User: The target is an archaeal protein with an ArsR-type helix-turn-helix domain, and the binder is a nanobody. Where do they meet?

Target sequence: MNYFICMDYDMLAFVKDGKYRIKVLQYLRDNPRLSSEIASYLAIKPASTSRILRDLKDKGLVNSISENTRTVLYSLSDKGKKILEVLK

Starting nanobody: EVQLVESGGGLVQPGGSLRLSCAASGYTSSVSIMGWYRQAPGKGREFVAAITSRGLTIYADSVKGRFTISRDNSKNTVYLQMNSLRAEDTAVYYCAAPGSGYGRLAYWGQGTQVTVSS

Folding the sequences together gives this model.
């Protein structure tokens, strides 16, 4: 099977597989959000939110700047923006 | 509680510049990331820029290259240098900082008006 460099199908599966992954990426589309804002938006615990965000960051879908472990601002990376455009 | 007071807004011609200031007071040790948002008439509040106490920054795509956020930690003050202003930058500009409580949205100032008009 021949693959060209195209939209990363493993990345699309990863994004679709998580209960909250698409929802987080969509929430970050227009604005960066604090991890606390994301936790409130998803109505889940901060620890669960941090795990989701760590997984997204490890895949290069979000960037972050942080003051400390509890105060972190997340934004969509260029890769994350491209994934969302494909998922439309 | 944290109080944020914006200043420096005004009327300016297209292509002009303004520098906004936001002084933070009444905080404990938890106010660290500070940012700017703006709201044009009839629109939702839009992110502009944010900065950590160590100087790491994020900008909205619409302002990159034109706006610069900076801070003076000794004064607990954040600045927004706005260059090459356009009519679309017309808005009330709000300073924001995160709250200390879990799940709480940021503290907000009352805002300062920026009007870009010929």

Advisor: Mainly on a target strand carrying Ile65 and the loop after it, carrying Glu67. The nanobody's CDR2 lies there, while its framework meets target Asn31, Pro32 and Lys81. Numbering runs sequentially along each chain, with no antibody scheme. All structures and binding outcomes here are computed, not measured.

User: The starting design is the current lead. Judge the mutant with arginine in place of the binder's Ser53: does predicted binding drop?

Advisor: Yes, sharply. Ser53, in CDR2, hydrogen-bonds to target Glu67, including through backbone. Arginine might seem a natural partner for glutamate, but the mutant has no reliable docked position. Losing the small hydroxyl side chain may be costly in this version of the loop.

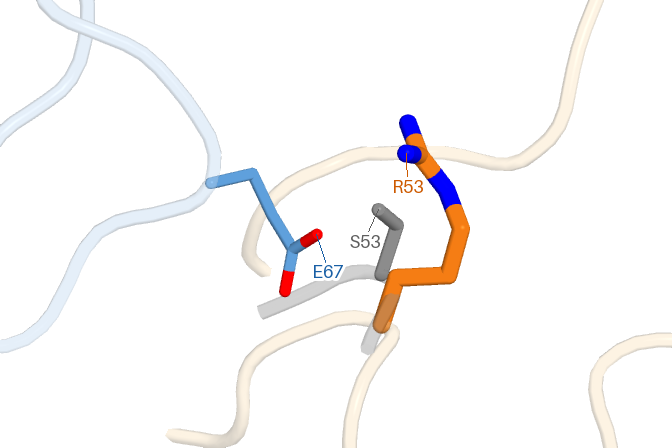
Arginine in place of Ser53 near Glu67, with the old side chain gray, the new one orange and the target's residues blue. Each close-up shows one of several predicted models, with close polar atoms joined by dashes; some don't hold up in repeat predictions, and the text doesn't count them.

User: Pick the word for predicted binding with glutamate in place of Ser32 and histidine in place of Ala106: stronger or weaker?

Advisor: Weaker. Ser32, in CDR1, rests against target Glu67, while Ala106, in CDR3, has no lasting contact. The mutant cannot be placed with confidence, and this pair alone cannot show which substitution is responsible.

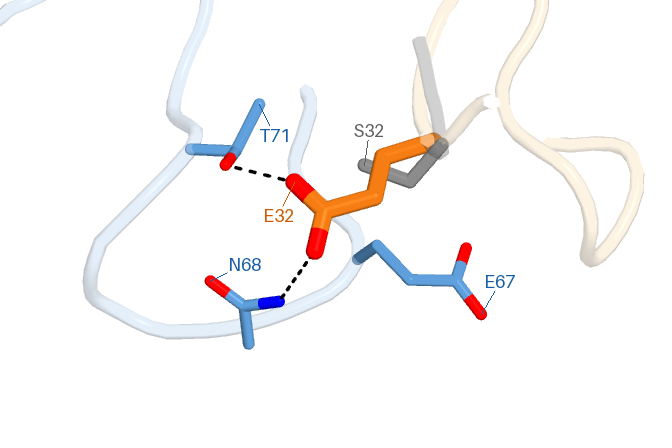
Glutamate in place of Ser32, with target Glu67, Asn68 and Thr71.

User: Does glutamate in place of Ser32, by itself, weaken predicted binding?

Advisor: Yes, so it needs no help from the histidine to do harm. The docking is again uncertain, but a negative charge beside target Glu67, where neutral serine sits, plausibly causes repulsion.

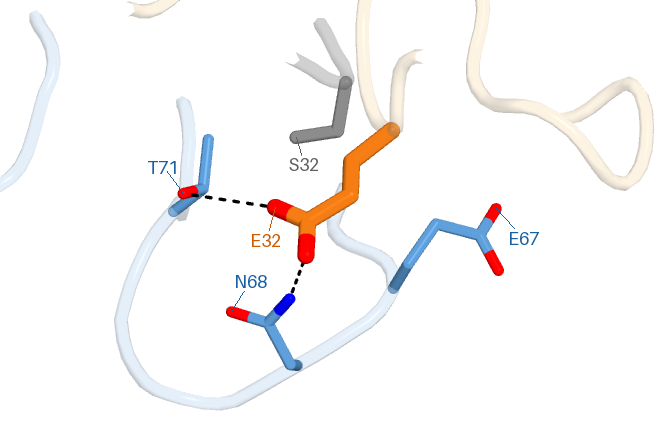
The lone substitution of glutamate for Ser32, near target Glu67, Asn68 and Thr71.

User: Is binding expected to get worse or better with serine in place of Arg54?

Advisor: Worse, most likely. Arg54, in CDR2, hydrogen-bonds to the backbone of target Ser66 and Glu67. With serine no dependable binding mode emerges, suggesting that the starting design relies on those bonds.

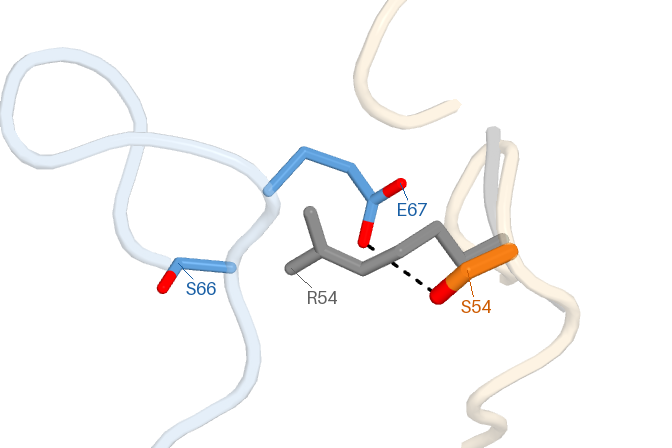
Serine in place of Arg54, with target Ser66 and Glu67.

User: Judge aspartate in place of Ser53, with valines in place of Pro98 and Tyr102: does predicted binding drop?

Advisor: Yes, steeply, and the mutant finds no convincing position. In the lead, Ser53 bonds to target Glu67. In CDR3, Pro98 grazes target Leu34 and Thr71, and Tyr102 leans on target Pro46. Another acid beside Glu67 is a reasonable suspect, but the substitutions cannot be separated.

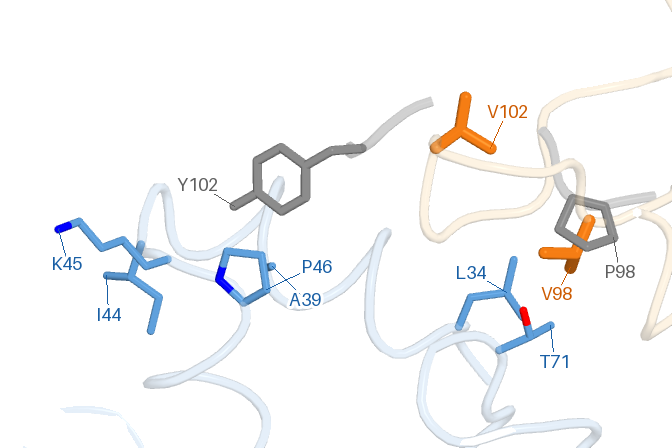
Valines in place of Pro98 and Tyr102, laid onto the earlier design's pose, near target Leu34, Pro46 and Thr71.

User: With leucine in place of Ile58, is predicted binding stronger or weaker?

Advisor: Stronger. Ile58, in CDR2, contacts target Ile65; leucine keeps that contact and also reaches target Pro32, Leu73 and Ser75. Branching farther from the backbone probably lets it fit this largely nonpolar patch better. Binder Thr52 also comes against target Glu67, although binder Asp61 now lies near the like-charged target Asp78. This mutant becomes the current lead.

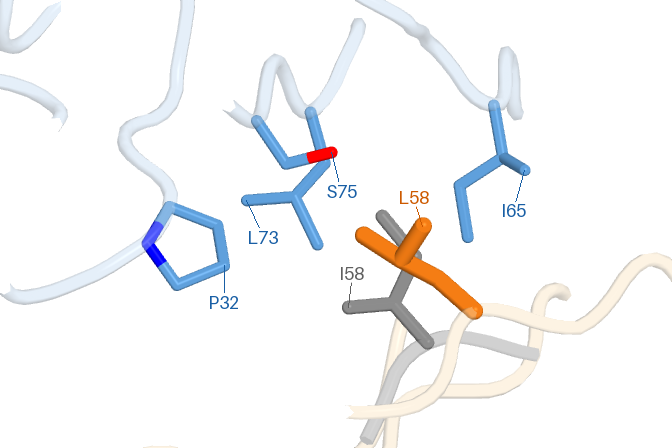
Leucine in place of Ile58, among target Pro32, Ile65, Leu73 and Ser75.

User: Do arginine in place of Ser53, serine in place of Arg54 and methionine in place of Pro98 together weaken predicted binding?

Advisor: No, they strengthen it, and all three carry forward. In the Leu58 lead, Arg54 only brushes target Glu67. Now Ser54 hydrogen-bonds to that glutamate, much as Ser53 did, and Arg53 lies against it. Binder Thr52 gains a hydrogen bond to Glu67 and contact with target Ser66, while Met98 meets target Leu34, as proline did.

The two CDR2 substitutions each hurt the starting design singly. Together they may preserve a serine partner for Glu67, though Leu58 and Met98 could also explain the difference.

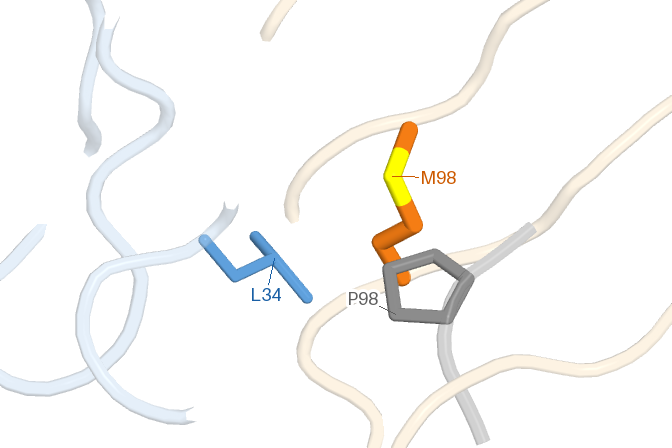
Methionine in place of Pro98, beside target Leu34.

User: Is binding expected to get worse or better with threonine in place of Leu105?

Advisor: Most likely neither. Leu105, in CDR3, skims target Leu34 and Ser36, and threonine skims target Leu34 and Glu37. One marginal contact replaces another, and the lead stays.

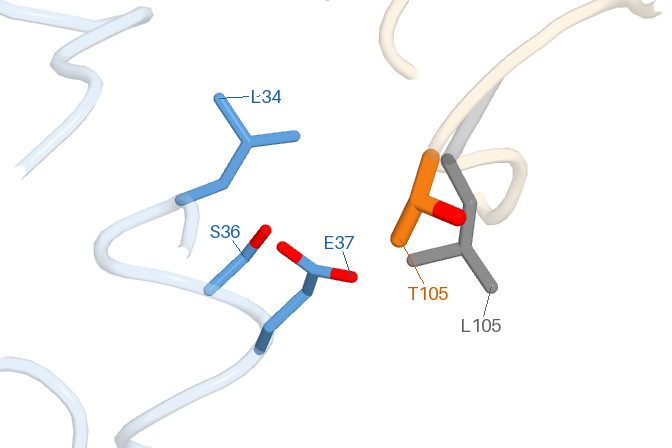
Threonine in place of Leu105, with target Leu34, Ser36 and Glu37.

User: Judge proline in place of Arg104: does predicted binding drop?

Advisor: No, it holds steady. Neither residue at this CDR3 position keeps in touch with the target. Binder Gly99 gains a backbone hydrogen bond to target Thr71, without a clear benefit, so Arg104 remains.

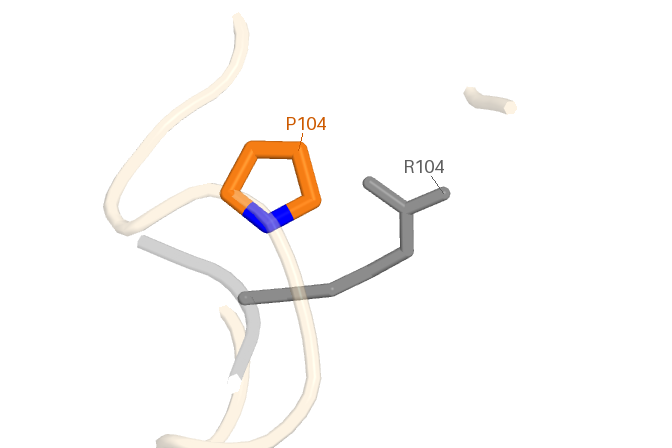
Proline in place of Arg104, with no target residue close enough to draw.

User: Stronger or weaker, in the predictions, with lysine in place of Arg53?

Advisor: Neither; about equal. Both long, positive side chains lie against target Glu67, so arginine's particular head group seems unnecessary. The lead is unchanged.

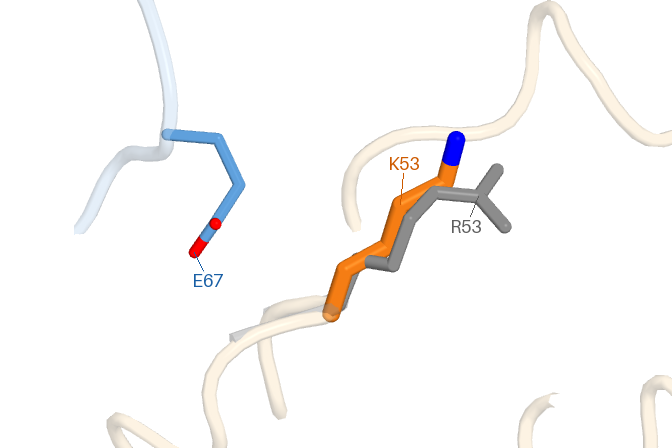
Lysine in place of Arg53, beside target Glu67.

User: Do arginine in place of Thr52, tyrosine in place of Leu56 and phenylalanine in place of Leu58 weaken predicted binding?

Advisor: Yes, greatly, leaving no trustworthy docked arrangement. In the lead, Thr52 fits against target Ile65, Ser66 and Glu67 and hydrogen-bonds to the last. Leu56 covers target Ile65, and Leu58 meets target Pro32, Leu73 and Ser75. Enlarging all three may overcrowd the CDR2 face, though no single one can be blamed.

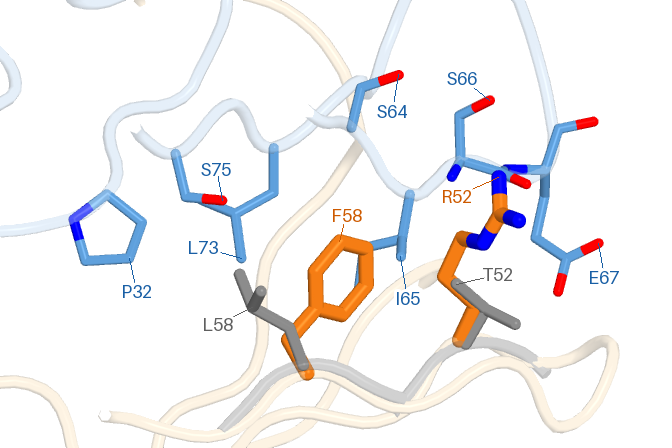
Arginine in place of Thr52 and phenylalanine in place of Leu58, laid onto the earlier design's pose, near target Pro32, Ile65, Glu67 and Leu73.

User: Is binding expected to get worse or better with isoleucine in place of Val31?

Advisor: Probably neither. This CDR1 position makes no consistent target contact with either residue, so the extra carbon seems to have nothing to meet. Valine stays.

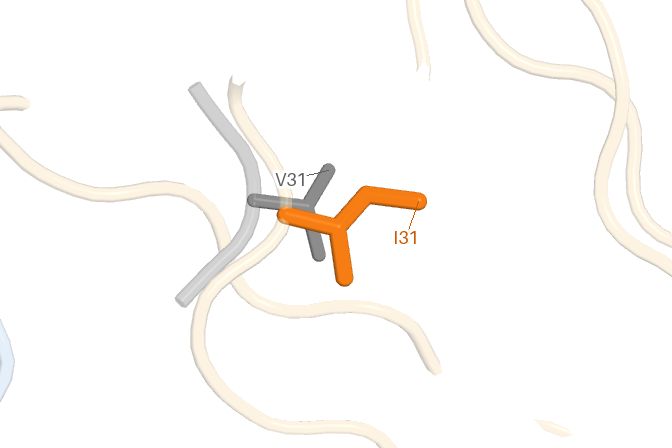
Isoleucine in place of Val31, with no target residue near enough to show.

User: Judge glutamate in place of Tyr102: does predicted binding drop?

Advisor: No, it stays about level. Tyr102 touches target Pro46 in the starting design but has no stable contact in the current lead, and glutamate makes none either. The substitution is not kept.

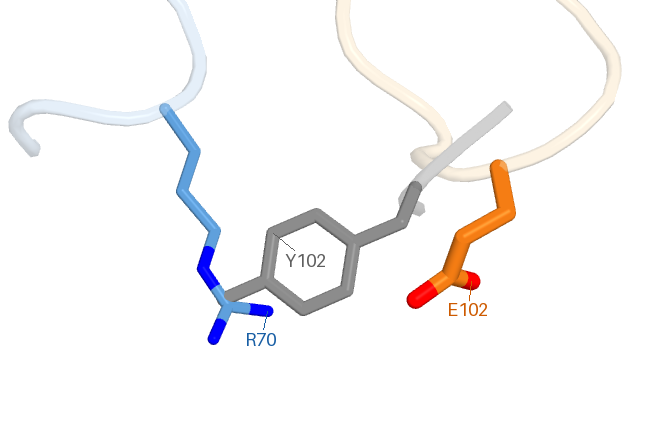
Glutamate in place of Tyr102, with target Arg70.

User: With arginine in place of Ser54 and isoleucine in place of Leu58, is predicted binding stronger or weaker?

Advisor: Weaker. Arg54 bonds to the backbone of target Ser66 but lacks serine's hydrogen bonds to target Glu67. Ile58 touches target Ile65, Leu73 and Ser75 but misses Pro32. Framework Arg45 also loses its backbone hydrogen bond to target Asn31. Either reversion could contribute.

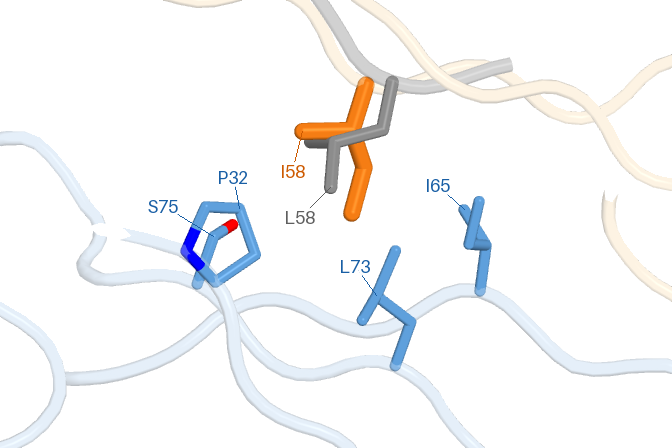
Isoleucine in place of Leu58, with target Pro32, Ile65, Leu73 and Ser75.

User: Do threonine in place of Leu105 and histidine in place of Ala106 weaken predicted binding?

Advisor: No, they strengthen it, making this mutant the current lead. Where leucine only grazes the target, Thr105 settles against target Glu37, in a helix. His106 lightly touches target Leu34 and Glu37, where alanine has no regular contact. Threonine alone makes little difference, so histidine appears to matter, by itself or by helping seat the threonine. Polar side chains plausibly suit this acidic edge.

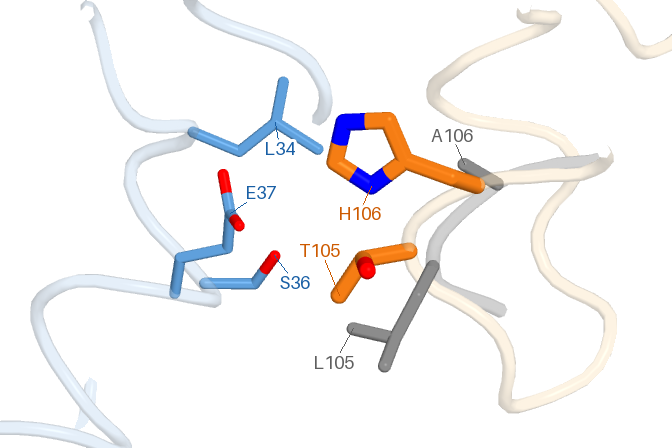
Threonine in place of Leu105 and histidine in place of Ala106, near target Leu34, Ser36 and Glu37.

User: Is binding expected to get worse or better with methionine in place of Thr52?

Advisor: Much worse, most likely. Methionine still meets target Ile65, Ser66 and Glu67, but loses threonine's hydrogen bond to Glu67, and the nanobody shifts. Binder Phe47, Arg53 and Leu56 lose their packing against target Asn31, Glu67 and Ile65, respectively. Binder Ile33 gains contact with target Leu73, but binder Asp61 approaches the similarly negative target Asp78. Position 52 seems to need a compact hydrogen-bonding residue.

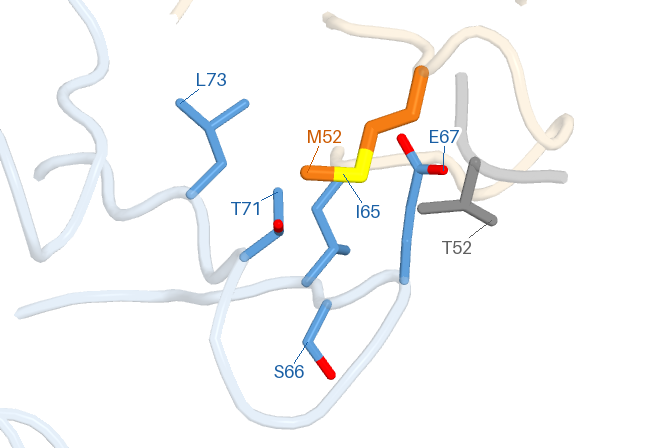
Methionine in place of Thr52, with target Ile65, Ser66, Glu67, Thr71 and Leu73.

User: Judge serine in place of Tyr102, isoleucine in place of Gly103 and proline in place of Arg104: does predicted binding drop?

Advisor: No, it holds about steady, and the lead stays. This stretch of CDR3 makes no sustained contact before or after, which probably explains its tolerance.

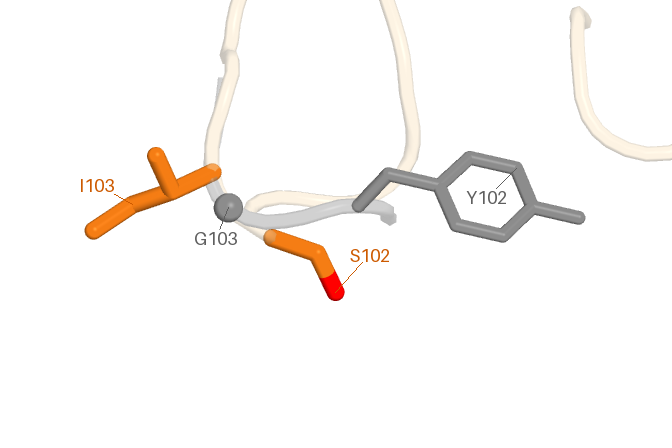
Serine in place of Tyr102 and isoleucine in place of Gly103, with the old binder laid onto the new pose and no target residue in range.

User: Stronger or weaker, in the predictions, with just serine in place of Tyr102 and proline in place of Arg104?

Advisor: About equal. Neither position engages the target steadily with the old or new residues, and keeping Gly103 makes no evident difference. The lead is retained.

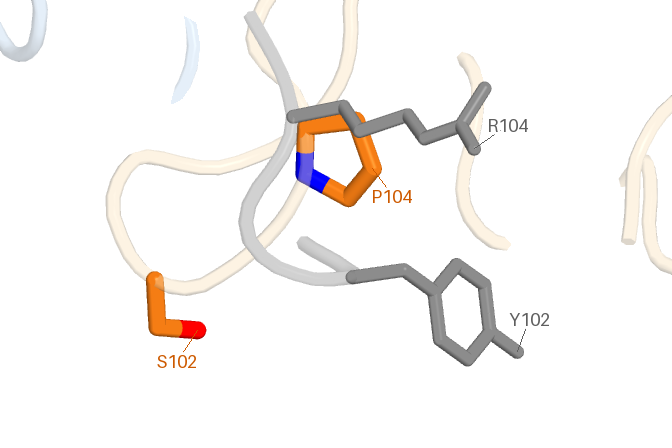
Serine in place of Tyr102 and proline in place of Arg104, with the old binder laid onto the new pose and no target residue close by.

User: Which design comes out best overall?

Advisor: The one carrying Arg53, Ser54, Leu58, Met98, Thr105 and His106. It is predicted to bind far better than the start, with moderate confidence in its modelled interface.

Its sequence: EVQLVESGGGLVQPGGSLRLSCAASGYTSSVSIMGWYRQAPGKGREFVAAITRSGLTLYADSVKGRFTISRDNSKNTVYLQMNSLRAEDTAVYYCAAMGSGYGRTHYWGQGTQVTVSS

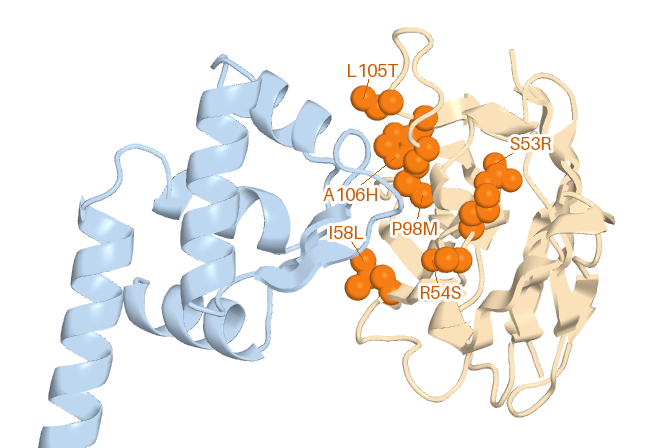
The whole final complex, with the target pale blue, the binder pale orange and side chains that differ from the start as orange spheres.

User: What does this target want from a binder?

Advisor: The predictions favor a closely fitted CDR2, with small hydroxyl side chains, Thr52 and Ser54, bonding to target Glu67. Alongside Ser54, either arginine or lysine serves at 53. Aliphatic Leu56 covers target Ile65, and leucine is preferred to isoleucine at 58, against target Pro32, Leu73 and Ser75.

Around that core, binder Arg45 and Phe47 hold target Asn31, binder Asp61 forms a salt bridge with target Lys81, and binder Ile33 meets target Thr71. In CDR3, nonpolar Met98 sits on target Leu34, and the polar pair Thr105 and His106 is favored near target Glu37. Binder positions 31 and 102 to 104 tolerate the substitutions tried but offer no gain.

The predictions argue against acids beside target Glu67, most clearly at binder position 32. They also disfavor a long side chain at 52, enlarging several CDR2 contacts at once, and leaving both 53 and 54 without a serine.